The site on the bacterial quinol monooxygenase YgiN posed a problem of mixed chemistry. Charged, polar and hydrophobic side chains share a largely helical surface, and a binder has to cover the greasy ones while making up for the water it strips from the rest. All structures and binding effects described here were inferred by computation, and none was observed experimentally.

Target sequence: MVVLVATMKAKQGREAELETVLKSMIPMVEQESGTVQYCLHRSQEEPGKFLFYEKYTDKAALDFHSTTPYLRDLFKKLAPLLAEKSAIDLYEEVASIKR

Starting minibinder, 94 residues: SYSDLSDEEKRRIFDILAAAAKKAKDPNATDEALAEFYNAIVDNPGGQELAPEVLKKLATREELENLAKKFKKLDGMAALLGDMVRDVIAEMDQ

In silico complex, binder last:
């Protein structure tokens, strides 16, 4: 499983707009068969900071997601809203609980 | 979808990707040339499936290593094409 963590910080006064744009991804990504998790989080301490936790079945699933038109369109919408460059980091899942 | 493309359609899309890849692999390529290759992948049916084949055919290992580094410096998800390029390098090393 491939894990991607993305963090984004809104410009002052653009926090709600950033959140709305990020939430719009959920119904589109939900249709991706290789995307296991796609979870949007709001920072409890830093206003306007968000985190996506993303889990893909394999590298090919991540490659599919990364080349969709709606993801490209997302980043065009994000550019004027972000205070800084988004941070994107890849992880390999090592262990997890099962419920 | 890629599987629905005729051989002629696949050849045409391959040529579109190849033209963009030739610009992007140039050691003096601008960020715009890299973006054009990313956009060609997104905008053409089967681009995701054909792009690795285009790169294997057109680029040396050294050119691919340089290209991967350049993509990783871009903003947004275009940076992840750097990871796709490194996967192509790994396949060539097998």
């Amino acid at each position: 499983m491939v894990v991607l963590v993305a963090t984004m910080k809104a410009k002052q006064g653009r926090e709600a707009e950033l959140e709305t744009v990020l939430k719009s991804m959920i119904p589109m990504v939900e249709q991706e068969s290789g995307t296991v998790q796609y979870c949007l989080h709001r920072s409890q301490e830093e206003p306007g900071k968000f985190l996506f936790y993303e889990k893909y079945t394999d590298k090919a699933a991540l490659d599919f997601h990364s080349t969709t038109p709606y993801l490209r369109d997302l980043f065009k919408k994000l550019a004027p809203l972000l205070a800084e460059k988004s941070a994107i980091d890849l992880y390999e899942e090592v262990a997890s609980i099962k419920r | 979808s890629y599987s629905d493309l005729s051989d002629e359609e696949k050849r045409r899309i391959f040529d579109i990707l190849a033209a963009a890849a030739k610009k992007a692999k140039d050691p003096n390529a601008t960020d715009e040339a890299l973006a054009e290759f990313y956009n060609a992948i997104v905008d053409n049916p089967g681009g995701q499936e054909l792009a690795p084949e285009v790169l294997k055919k057109l680029a040396t290992r050294e050119e691919l290593e340089n290209l991967a580094k350049k993509f990783k410096k871009l903003d947004g998800m275009a940076a992840l094409l750097g990871d796709m390029v490194r996967d192509v390098i790994a396949e060539m090393d097998q």

Each variant was built on the best design so far, called the parent, and compared with it.

D43T replaced an aspartate in binder helix 2, whose contacts were unknown because the starting design had no reliable pose. The predicted binding outlook was negative. The variant could not be placed reliably either, leaving the decline unexplained.

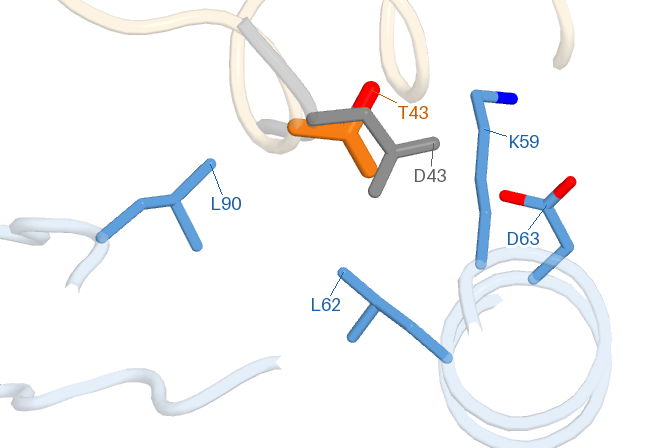
D43T, with the old binder laid onto the new pose, showing the old side chain in gray, the new in orange, and target K59, L62, D63 and L90 in blue. In every panel, a dashed line is a polar contact in that particular model; the text goes by what most predictions agree on, which may be fewer bonds.

N39D changed another helix 2 residue with no assignable contacts. With this mutation, the binder was predicted to bind more tightly. A credible pose emerged in which D39 formed a salt bridge with target R72, suggesting that the added charge helped anchor the helix. This variant became the parent.

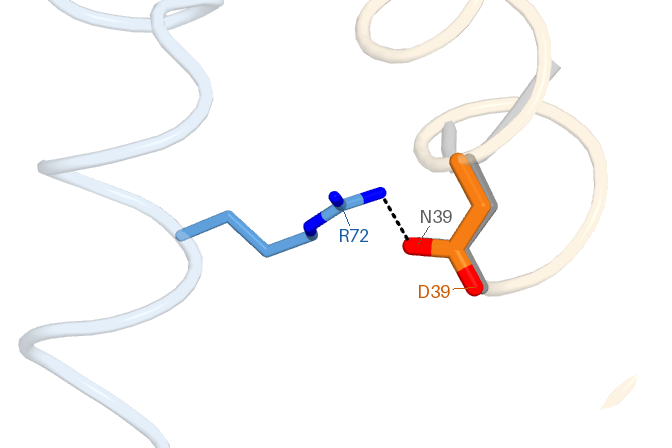
N39D beside target R72.

Y38A removed a helix 2 tyrosine that hydrogen-bonded to the backbone of target S66 and rested against T67 and R72. Compared with the parent, the variant was expected to bind far more weakly. Its pose became uncertain, probably because alanine supplied neither the ring's surface nor its hydroxyl.

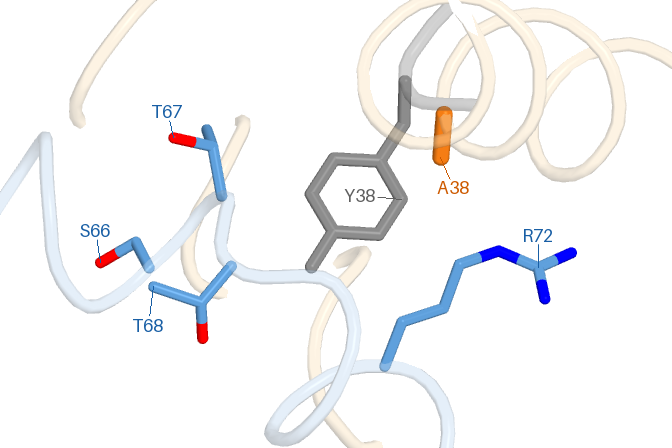
Y38A with target S66, T67, T68 and R72.

D43V replaced the aspartate that, in this parent, also formed a salt bridge with target R72. The computed outlook was strongly negative, and no dependable pose remained. The arginine seemed to favor a carboxylate here even with binder D39 present.

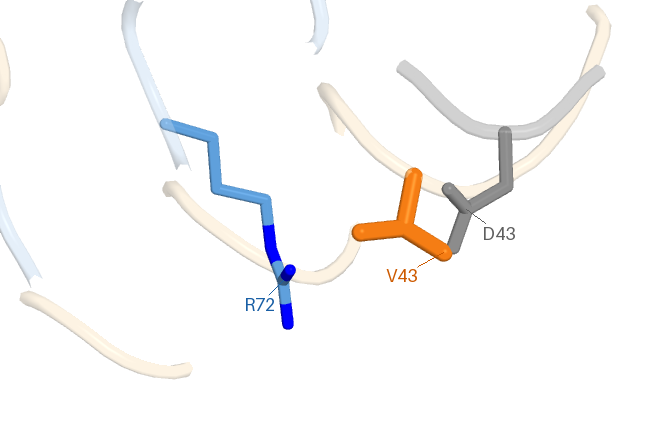
D43V beside target R72.

D83S altered a helix 5 aspartate that only grazed target L90. This binder was predicted to hold the target more tightly. S83 hydrogen-bonded to target K59, and a small neutral group may also have been cheaper to dehydrate than an unpaired charge. D83S joined N39D in the parent.

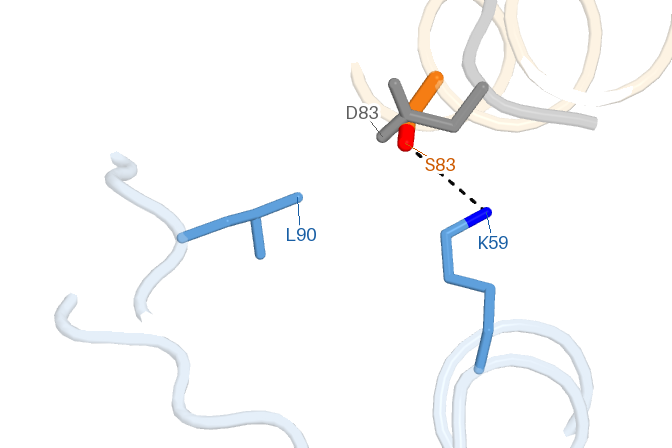
D83S with target K59 and L90.

D75F+L80K changed a loop aspartate that lay against target K85 in a salt bridge, and a helix 5 leucine that contacted target L4 and S66. Against the parent, modelled binding was far weaker, with no trustworthy pose. Losing the ion pair or putting a charge at a packed position could each have contributed, but their effects were not separated.

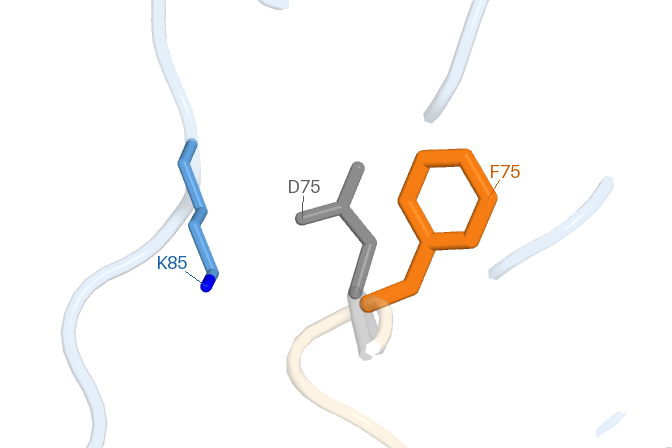
D75F near target K85, with the variant laid onto the earlier design's pose.

Y38T put a short, branched alcohol in place of the tyrosine spanning target S66, T67 and R72. The predicted outlook was strongly unfavorable, and the binder lost its defined placement. A hydroxyl was apparently insufficient without the ring's reach and bulk.

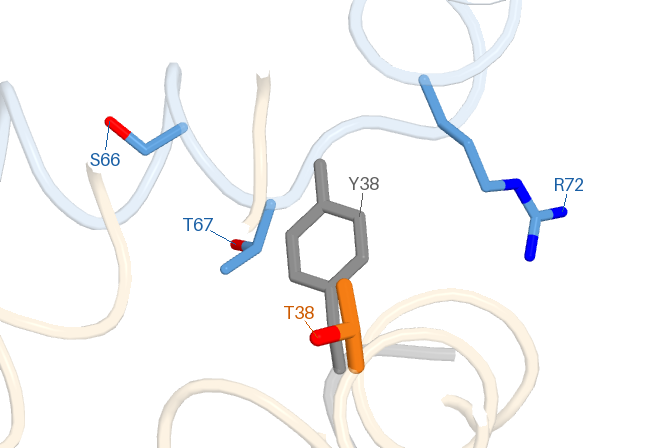
Y38T with target S66, T67 and R72.

Y38M+Q48I replaced the same tyrosine along with a helix 3 glutamine that leaned on target D63, F64 and T67. With both mutations, the binder was expected to bind much more loosely. No reliable pose was found. The result fitted the earlier tyrosine replacements, although Q48I may have shared responsibility.

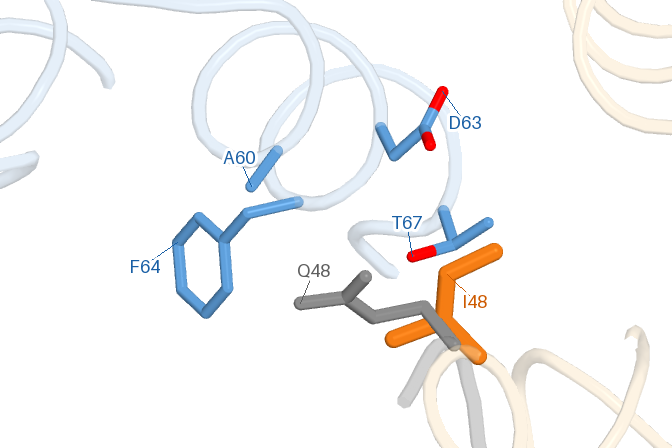
Q48I with target A60, D63, F64 and T67.

D87E lengthened a helix 5 aspartate that met target K59 in a salt bridge while sitting near the like charge of target D63. Relative to the parent, predicted binding was weaker. E87 kept both relationships, but binder S83 lost its hydrogen bond to K59. The longer side chain may have disturbed the arrangement around the lysine without easing the repulsion.

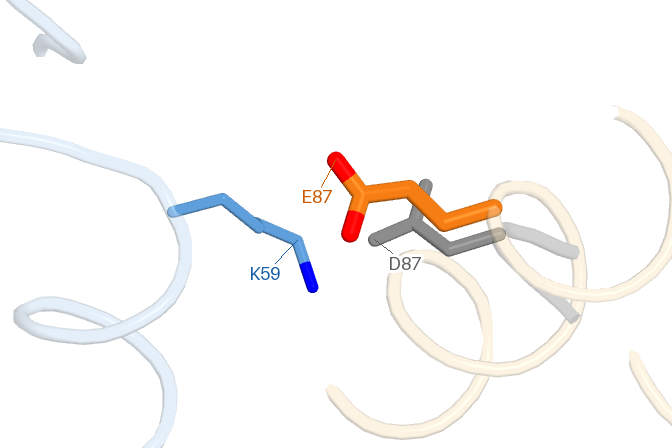
D87E beside target K59.

D43Q exchanged one of the acidic partners of target R72 for a neutral amide. The computed outlook was sharply negative, and the pose was unresolved. Since threonine, valine and glutamine had all fared worse than aspartate, the position probably needed its charge as well as a suitable shape.

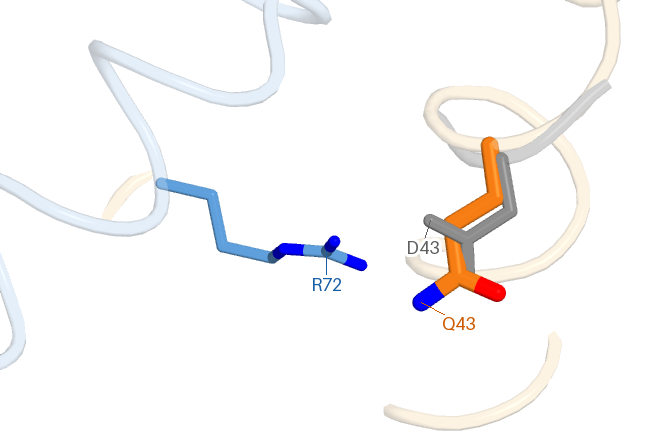
D43Q near target R72, with the variant laid onto the earlier design's pose.

D43Q+D75E combined that mutation with a longer acid at the loop position paired with target K85. This binder was predicted to attach far more loosely and could not be placed with confidence. D43Q alone had produced a similar decline, so the result showed only that D75E did not rescue it.

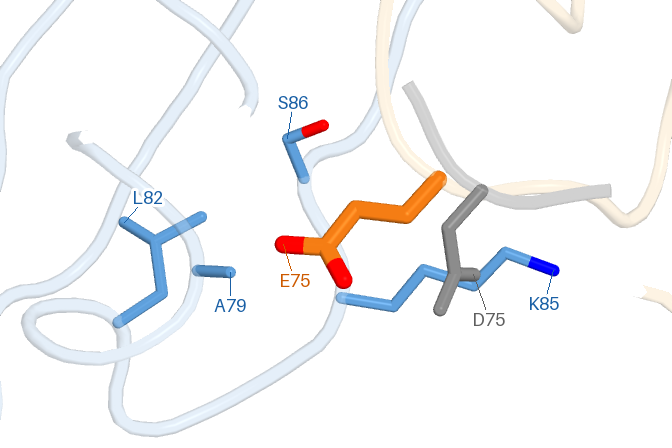
D75E with target A79, L82, K85 and S86.

M77P replaced a methionine near the start of helix 5 that touched target S66, L71 and F75. Set against the parent, the variant was predicted to bind far more tightly. P77 kept contact with F75 and settled against target R72. Proline disrupts the middle of a helix but is often tolerated in the first turn, where it may have stiffened the backbone while offering a compact nonpolar surface. M77P was carried forward with N39D and D83S.

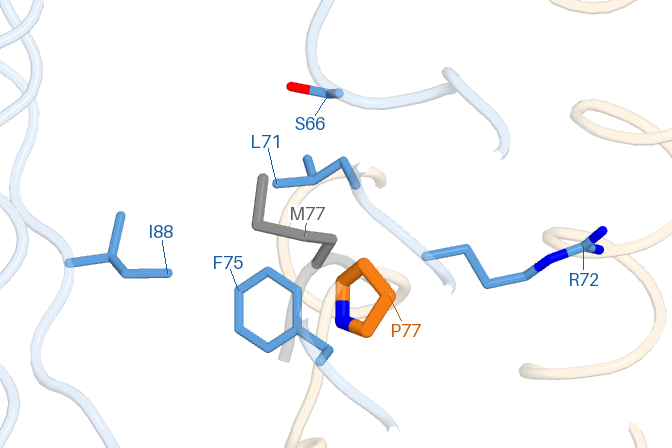
M77P with target S66, L71, R72, F75 and I88.

Q48A+D87N shortened the glutamine, which now rested on target T67, and neutralized the aspartate paired with target K59 near D63. The predicted outlook was positive. A48 only brushed target D63, F64 and T67, while N87 stayed against K59 without a salt bridge, and binder S83 lost its hydrogen bond. Relief of repulsion from D63 or a better fit for the small alanine might have outweighed these losses, but neither mutation was tested alone. Both entered the parent.

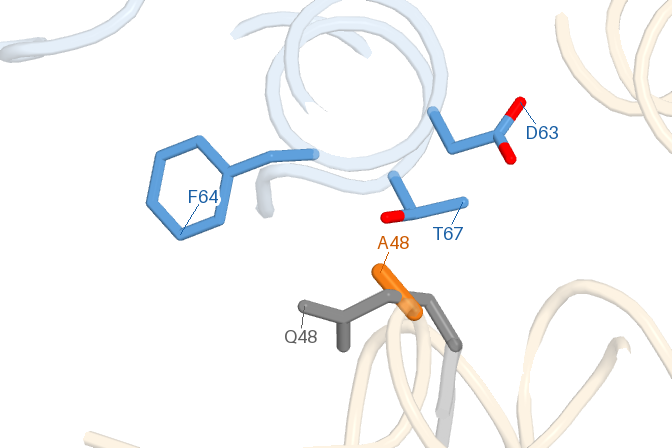
Q48A with target D63, F64 and T67.

Y38Q substituted a flexible amide for the tyrosine that still engaged target S66, T67 and R72. The modelled binder held the target much more loosely. Q38 made only glancing contact with R72, and binder P77 lost that arginine. Elsewhere, binder A48 moved against target T67, and binder D75 gained contact with target F75 and a hydrogen bond to the backbone of target S86. These additions apparently could not replace the aromatic anchor.

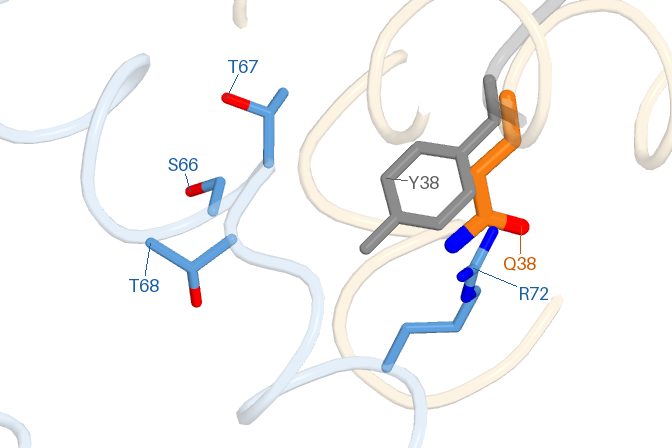
Y38Q with target S66, T67, T68 and R72.

A48K placed a long, positive side chain where alanine had skimmed target D63, F64 and T67. Versus the parent, expected binding was far weaker. K48 lay against F64 but formed no salt bridge with D63, so crowding or an uncompensated charge may have been the cost.

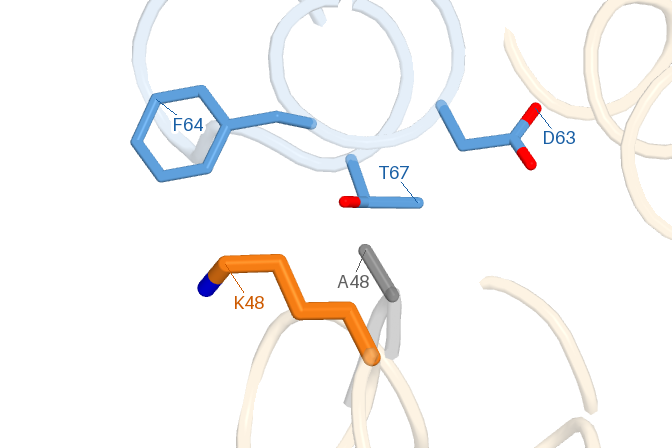
A48K with target D63, F64 and T67.

M84R changed a helix 5 methionine that rested against target D63. The computed outlook was strongly negative. R84 kept that contact and added a salt bridge to D63, so the contacts did not explain the decline. Dehydrating the arginine may have cost more than the ion pair returned.

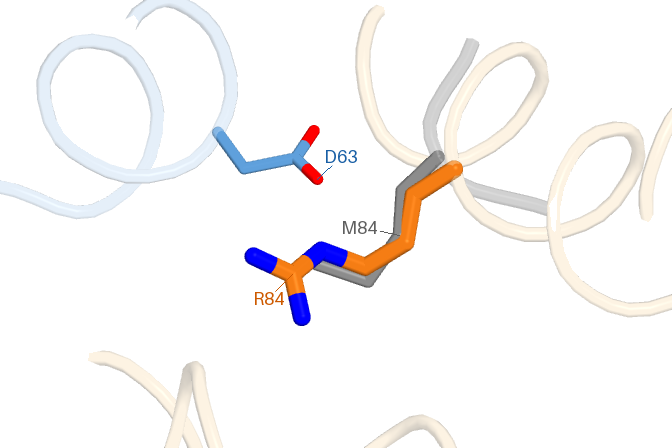
M84R beside target D63.

The best design overall carried N39D+Q48A+M77P+D83S+D87N. It had a confidently modelled interface and was predicted to bind far better than the start.

Its sequence: SYSDLSDEEKRRIFDILAAAAKKAKDPNATDEALAEFYDAIVDNPGGAELAPEVLKKLATREELENLAKKFKKLDGPAALLGSMVRNVIAEMDQ

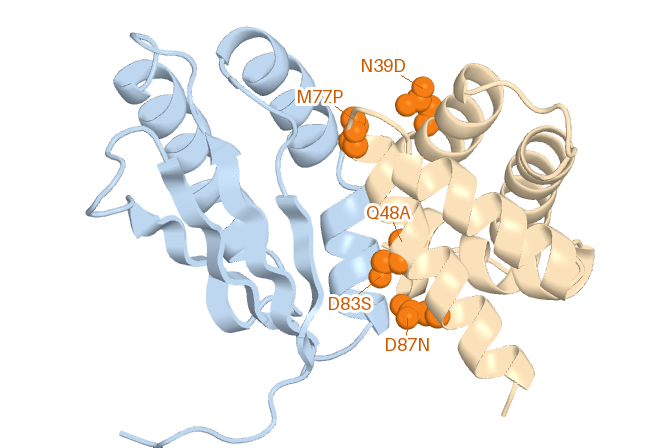
The whole final complex, with the target in pale blue, the binder in pale orange and side chains that differ from the start as orange spheres.

The predictions favored a binder organized around target R72 and the neighboring S66 and T67. On binder helix 2, that meant aspartates at 39 and 43 to pair with the arginine, and a tyrosine at 38 to combine ring packing with a hydrogen bond to the target backbone. Binder I41 and V42, which were never varied, added nonpolar contact with target T67, and V42 also reached P69 and R72. On helix 5, the preferred design had a compact proline at 77 and a leucine at 80 against target F75, with an uncharged methionine at 84 over target D63. Serine was favored over aspartate at binder position 83, while alanine at 48 and asparagine at 87, the latter against target K59, were supported only as a pair.

The predictions argued against replacing binder Y38, neutralizing D43, lengthening the acid at 87, or placing long positive side chains at 48 or 84. Changing binder D75 and L80 together to phenylalanine and lysine was also disfavored. Salt bridges were best judged one site at a time: those to target R72 accompanied tighter predicted binding, whereas the one to target D63 did not.